Substitutions in a minibinder against a bacterial AsnC family transcriptional regulator

The starting design was a 64-residue minibinder that laid two helices against a largely helical surface of its target, a bacterial AsnC family transcriptional regulator.

Target sequence: MTIKKIMFNISTKSDYGFIVMLELARRYQDGLVSLSDIAKRRKLSSGYLVQILQPLLKAKLVISKEGKGGGYKLARRPKEISVLEIIEALEGKMDLVKCLKRGKECCAGFAACDAKNIWGIIASDVKNMLGKKMLAGLLKKIKN

Starting design: SRAARRRELKRQIARVFRKIKRVFGKVSRAFDAGDLRAEFRYLRELMSLLNEAYALLEELAAVN

Predicted complex (target, then binder):
Amino acid sequence: MTIKKIMFNISTKSDYGFIVMLELARRYQDGLVSLSDIAKRRKLSSGYLVQILQPLLKAKLVISKEGKGGGYKLARRPKEISVLEIIEALEGKMDLVKCLKRGKECCAGFAACDAKNIWGIIASDVKNMLGKKMLAGLLKKIKN
Amino acid sequence: SRAARRRELKRQIARVFRKIKRVFGKVSRAFDAGDLRAEFRYLRELMSLLNEAYALLEELAAVN
């Protein structure tokens, strides 16, 4: 077996996904927000906005209602939605340490595994940090 | 030699780990400040550094 590379990258999709999530968070108490309103306020094309919303709907971070009076809203309160969840919805599961469970196969001897153990700690710290930053925290800075 | 290559890879890994630590702090502070442009600039830098470190670790494991 071979060590798999980290295949995790953050695309511009995440930038726009956060803009959309913050817009919905800002209006969380206002009910559904139309696609047109989001597109106009954030100066996004409707087509691209739909592309951004699809993975957010699939991850159940956003819910939608079709038809007249329809639109989008957050599925949970902004304080209940983490930065990590949003990134993973848009970019895929952040698996920074796929190979650690196979460490003996990936390391010829335990001396080389010391660097892999440190990697595991760092990767865990990155995910923990992103999991502790909530959408509501970002919203406070923008509102004020 | 394998030993020389291993030493060089360990030095490179140490340098990347120091950059990761520094940028990790920048990411955390940018998110706390709500600066979306800085957040994603530093987060992309962090992911790039993580990918670089992982590639070096993979190479170190292969030097055996």

On the binder's first helix, F17 rested against target I118 and I122, while F24, V27 and S28 gathered around target M129. Binder F31 reached target V83, L130, K133 and L138, and D32 formed a salt bridge with target K133. On the second helix, F40 and R44 met the target stretch from I10 to F18, and L50, A53, Y54 and L57 surrounded target W119.

All structures and outcomes were computed rather than measured, so every change in binding is a prediction. Each mutant was made from, and compared with, the best design up to that point, called the working design.

(1) N51K, in the second helix, was expected to hurt binding. The asparagine had only grazed target loop residues I6, F8 and N9, and the lysine mutant could not be placed reliably. Such light contacts did not explain the loss, and N51 was retained.

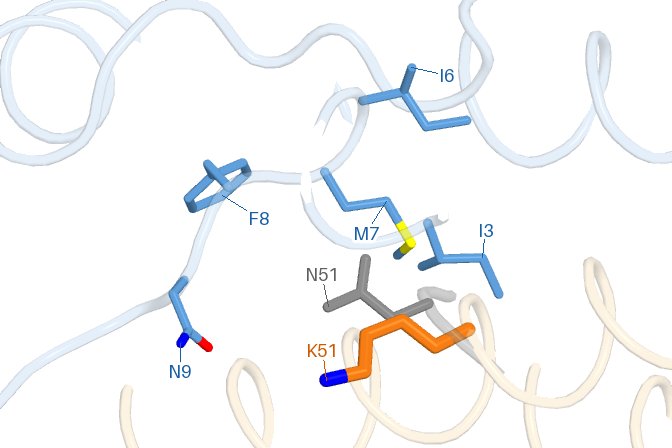
Binder N51K near target I6, M7, F8 and N9, with the old side chain gray, the new one orange and target residues blue. Here and below, any dashes link polar atoms that lie close in one sampled model; the text goes by what most predictions agree on, which may be fewer bonds.

(2) F40M, also in the second helix, was expected to help, and it entered the working design. Methionine kept the ring's contacts with target S14, D15 and F18 but not with I10, and binder L36 left target L22. Since contacts were only lost, the benefit may have come from an easier fit of the flexible chain.

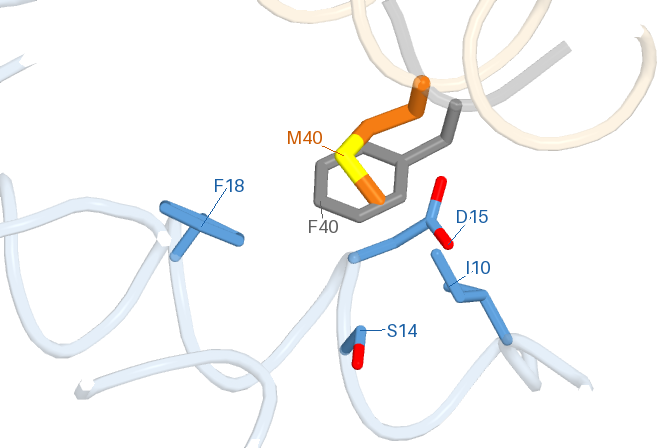
Binder F40M beside target I10, S14, D15 and F18.

(3) At the same position, M40L was expected to hurt greatly. Methionine had lain against target S14, D15 and F18, whereas leucine left the binder without a dependable placement. The two are similar in size and both nonpolar, which pointed to leucine's branched shape as the difficulty.

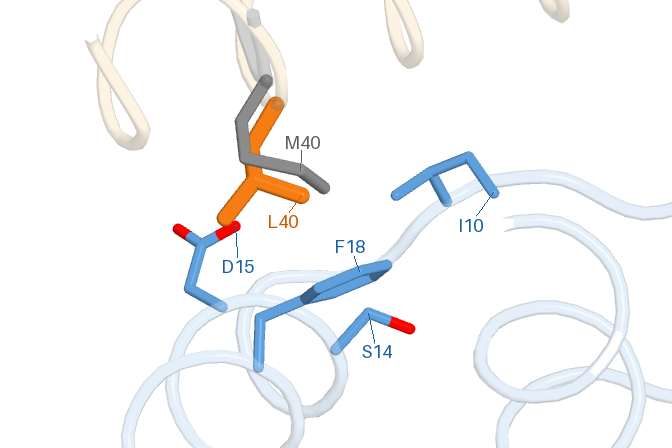
Binder M40L with target I10, S14, D15 and F18.

(4) F31N, in the first helix, was expected to hurt severely. The phenylalanine had covered target V83, K133, M134 and L138, and no trustworthy complex emerged with asparagine. A small polar amide was probably a poor partner for this mostly hydrophobic patch.

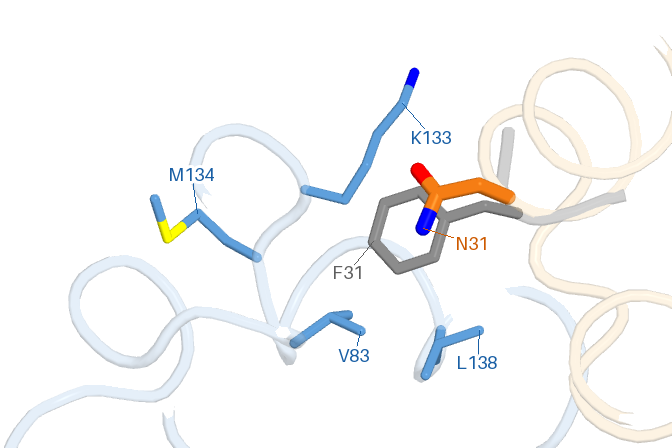
Binder F31N, laid onto the earlier design's pose, with target V83, K133, M134 and L138.

(5) The second-helix substitution R44Q was expected to hurt binding badly. Arginine had formed a salt bridge with target D15 and hydrogen bonds to the backbone of target I10 and S11. The mutant's position was uncertain, but glutamine, being shorter and uncharged, presumably could not sustain this network.

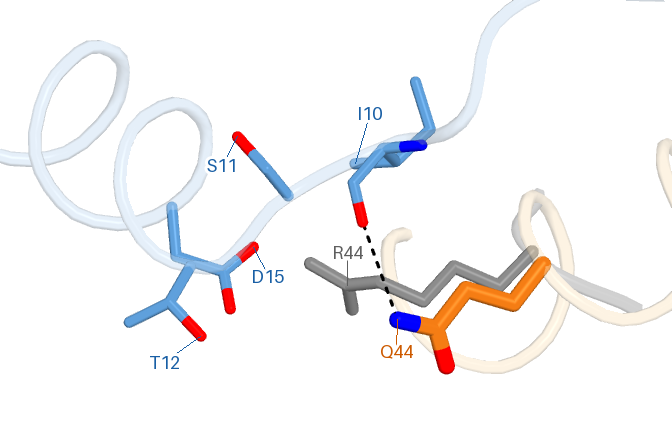
Binder R44Q near target I10, S11, T12 and D15.

(6) L50I was expected to hurt greatly. Leucine had reached from the second helix to target W119 and V126, and its isomer gave no reliable binding arrangement. Moving the branch closer to the backbone may have spoiled the packing or made the helix less favorable.

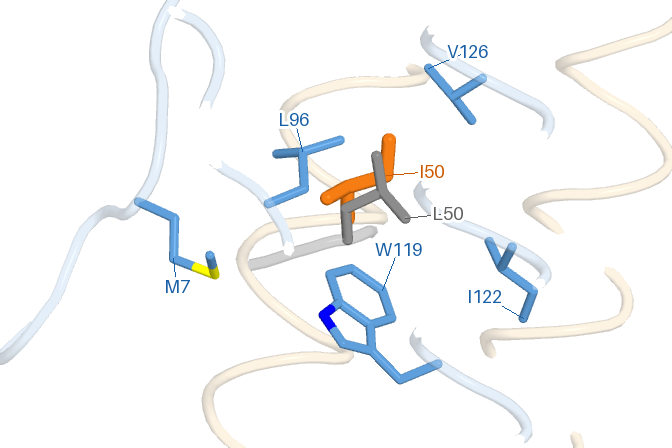
Binder L50I among target M7, L96, W119, I122 and V126.

(7) Together, L43I and R44N were expected to hurt severely. L43 had touched target I10 and L130, and R44 had held target D15 and the nearby loop backbone. The double mutant could not be positioned with confidence. Given the R44Q result, losing arginine may have sufficed, although neither substitution was tested alone.

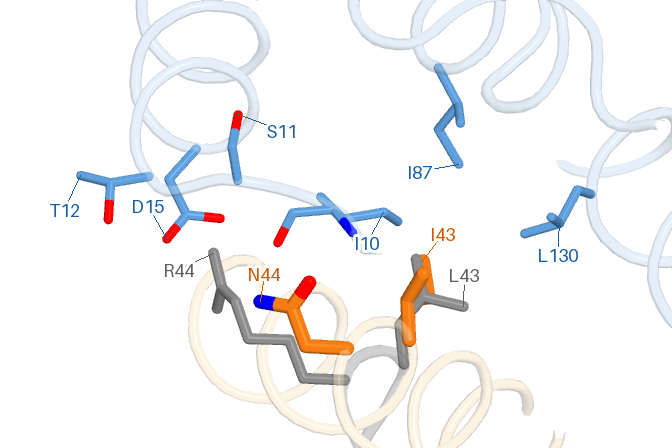
Binder L43I and R44N with target I10, S11, D15, I87 and L130.

(8) F17H, in the first helix, was expected to help greatly and was carried forward. Phenylalanine had leaned on target I118 and I122; histidine kept the I122 contact and added a hydrogen bond to target D125. A ring able to form hydrogen bonds plausibly suited this border between nonpolar and acidic surface. Elsewhere, binder R6 and K10 gained salt bridges to target D114 and F31 reached target G137, while A53 left target W119.

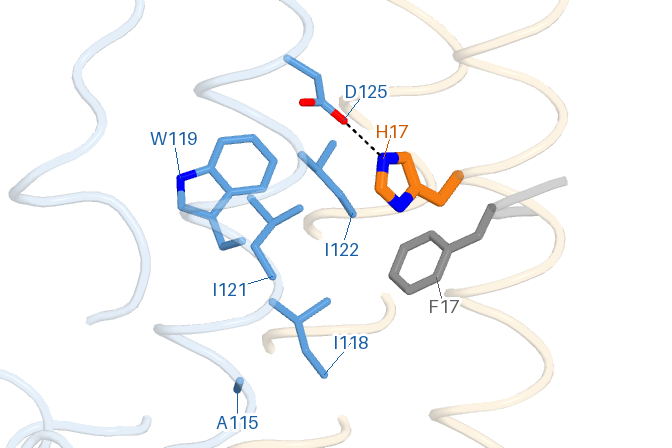
Binder F17H beside target I118, I121, I122 and D125.

(9) M40V was expected to hurt by a wide margin. Whereas methionine had nestled against target S14, D15 and F18, valine merely brushed target I10 and D15, and binder R44 lost its hydrogen bond to target S11. New contacts from binder L36, L43 and M47 did not compensate. As with leucine, a branched aliphatic chain seemed ill suited here, and M40 stayed.

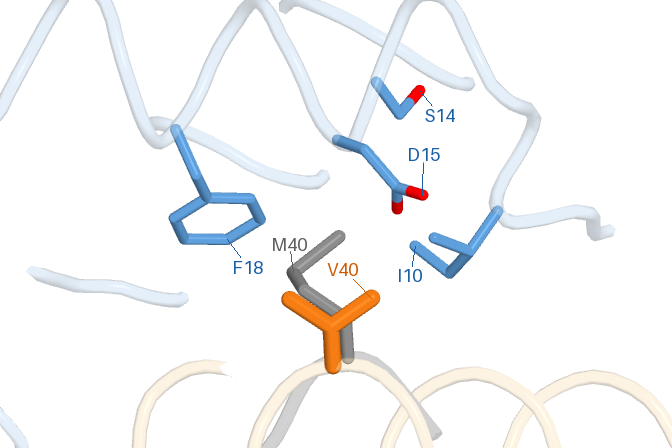
Binder M40V with target I10, S14, D15 and F18.

(10) Toward the end of the second helix, L57V was expected to help, and it joined the working design. Valine kept leucine's contacts with target A115 and W119 and exchanged target I118 for L100, while binder L50 lost contact with target W119. A smaller side chain may have let this end of the helix settle more comfortably.

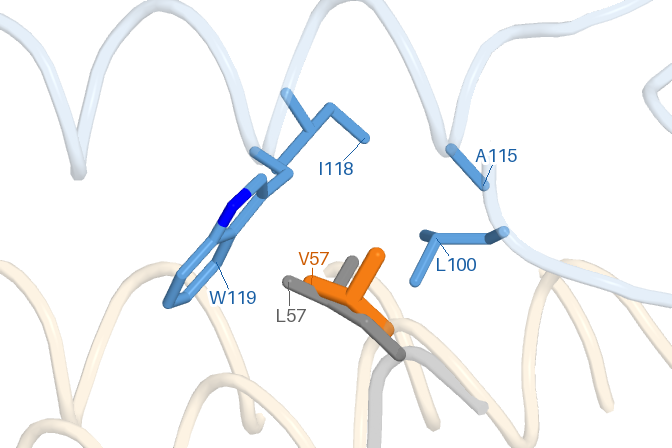
Binder L57V among target L100, A115, I118 and W119.

(11) G34Y, in the loop between the helices, was expected to hurt greatly. Glycine had scarcely reached target L138, whereas tyrosine spread over target K133, G137, L138 and K141. Binder L50 regained target W119, but D32 lost its salt bridge to target K133. That loss, or strain in a turn suited to glycine, may have outweighed the added packing.

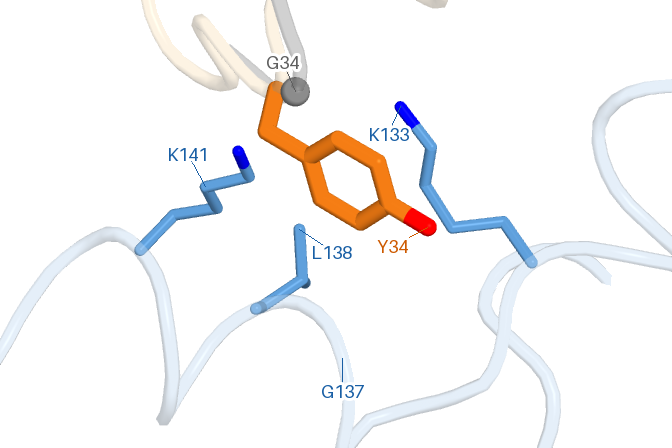
Binder G34Y, with the old binder laid onto the new pose, near target K133, G137, L138 and K141.

(12) The mutant carrying H17V and N64W was expected to hurt binding severely. Valine still touched target I122 but lacked the hydrogen bond to target D125, and binder R6 lost its salt bridge to target D114. The terminal tryptophan met target G109 and A111, where asparagine had made no lasting contact. The missing hydrogen bond was a plausible cause, although the two substitutions were not separated.

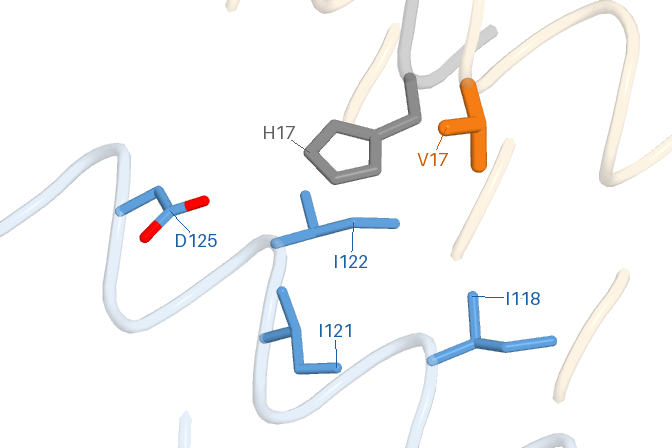
Binder H17V beside target I118, I121, I122 and D125.

(13) F24Y, in the first helix, was expected to hurt badly. Phenylalanine had contacted target M129, L130 and K133, while tyrosine lay against target D125 and M129, and binder E39 parted from target L138. The added hydroxyl may have fitted poorly in the ring's original site and displaced it.

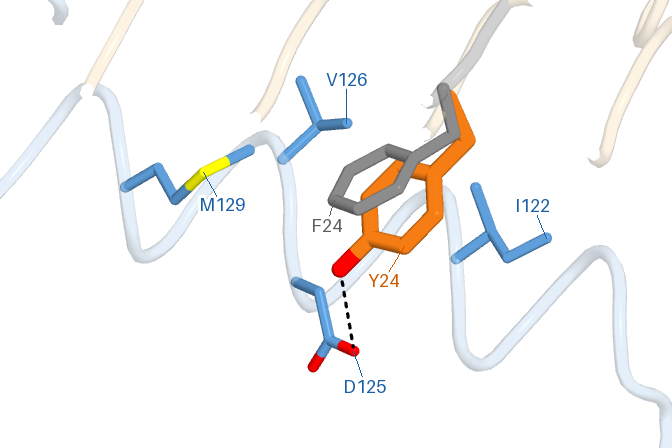
Binder F24Y, with the old binder laid onto the new pose, near target I122, D125, V126 and M129.

(14) In combination, F24S and F31V were expected to help, and both were carried forward. Serine kept only target M129 among the old ring's partners, and valine retained target K133, G137 and L138 while giving up V83 and M134. Binder V27 and S28 now pressed on target M129, and S28 on K133 as well, though K10 packed less against target D114. Removing both rings perhaps let the first helix sit closer, but neither substitution could be credited alone.

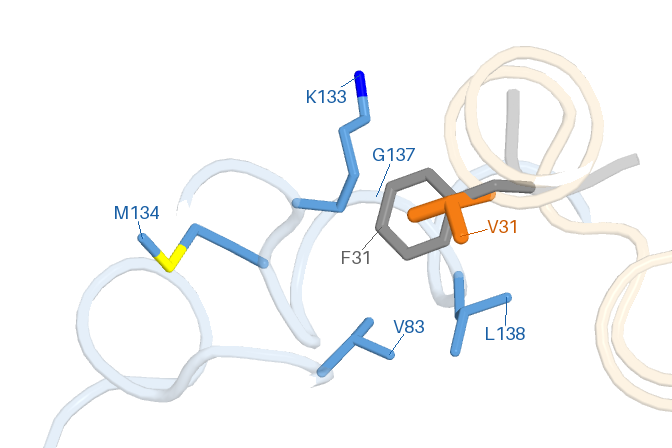
Binder F31V with target V83, K133, M134, G137 and L138.

(15) K10S with N51R was expected to hurt greatly. Serine lost the lysine's salt bridge to target D114 and its contact with target I118. In the working design, N51 had come to form hydrogen bonds to the backbone of target M7 and F8, whereas arginine only rested on F8. The binder shifted, taking V27 and S28 off target M129. Alongside N51K, this suggested that long cationic chains fitted position 51 poorly, though K10S may have contributed.

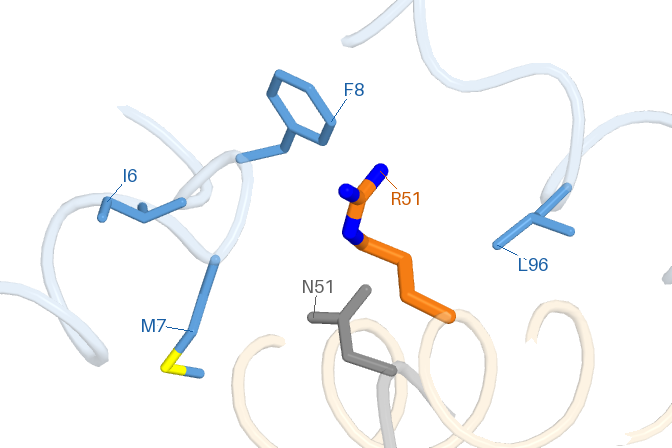
Binder N51R near target I6, M7, F8 and L96.

(16) V57A was expected neither to help nor to hurt, so valine remained. Alanine kept target L100 but lost target A115 and W119, while binder A53 picked up W119. Binder S28 and D32 also each lost a contact. Position 57 apparently accepted either small residue, perhaps because a neighbor could take over some packing.

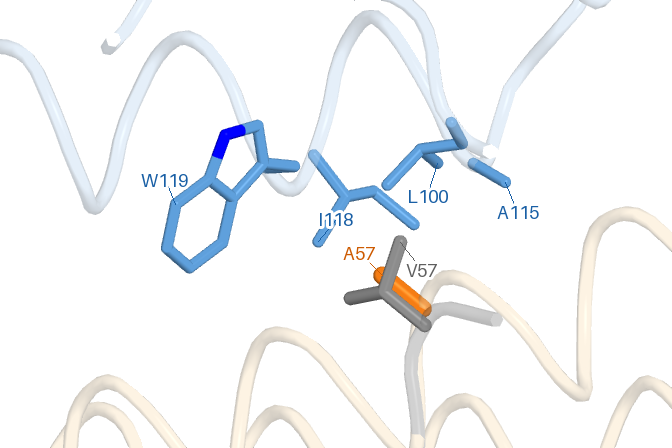
Binder V57A among target L100, A115, I118 and W119.

(17) At the start of the second helix, L36V was expected to make little difference and was not adopted. Leucine had touched target F18, and valine touched target L22 instead. One hydrophobic contact seemed to serve about as well as the other.

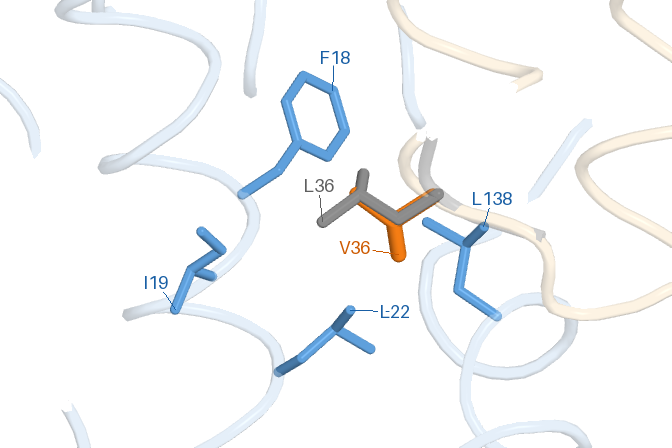
Binder L36V beside target F18, I19, L22 and L138.

(18) K10L and E39V together were expected to leave binding about the same, and neither was kept. Leucine gave up the salt bridge to target D114 and only skimmed target I118. Valine grazed target L138, where glutamate had lain against both F18 and L138, and binder D32 lost a backbone hydrogen bond to target K140. These contacts appeared dispensable, at least in this pairing.

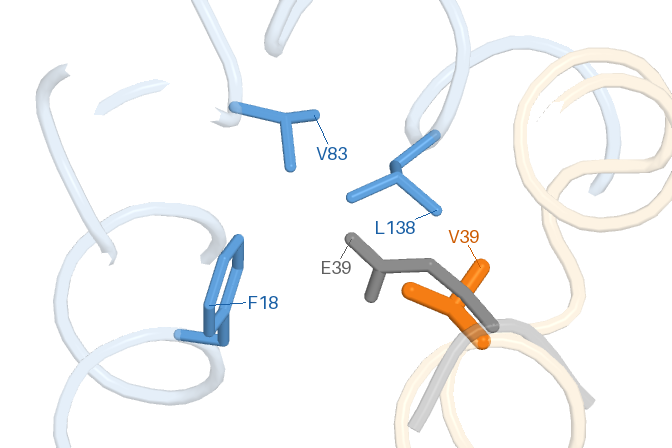
Binder E39V with target F18, V83 and L138.

The best design overall was mutant 14, which carried F17H, F24S, F31V, F40M and L57V. It was predicted to bind far better than the starting design, with a confidently modelled interface.

Final design: SRAARRRELKRQIARVHRKIKRVSGKVSRAVDAGDLRAEMRYLRELMSLLNEAYALVEELAAVN

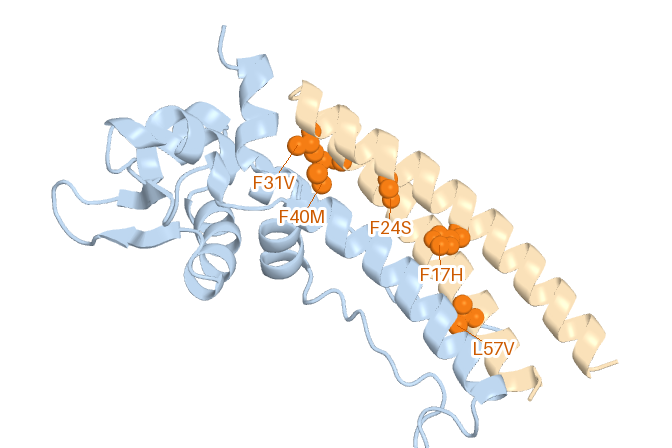
The whole final complex, with the target pale blue, the binder pale orange and side chains that differ from the start as orange spheres.

Taken together, the predictions favored a binder that combined well-placed polar groups with closely fitted nonpolar ones. The main polar anchors appeared to be R44, engaging target D15 and the backbone of I10 and S11; H17, bonded to target D125; and N51, against the backbone of target M7 and F8. For packing, they favored flexible methionine at binder position 40 against target S14, D15 and F18, leucine at 50 against target W119 and V126, and a small residue, valine or alanine, at 57 near target L100. Serine at 24 and valine at 31 were preferred as a pair over two phenylalanines. Binder position 36 tolerated change, as did 10 and 39 together.

The predictions argued against leucine or valine at binder position 40, isoleucine at 50, asparagine at 31, tyrosine at 24 or in place of loop residue G34, a neutral amide at 44, and probably long cationic chains at 51. On this target, side-chain shape and polar pairing appeared to matter more than added bulk or contact area.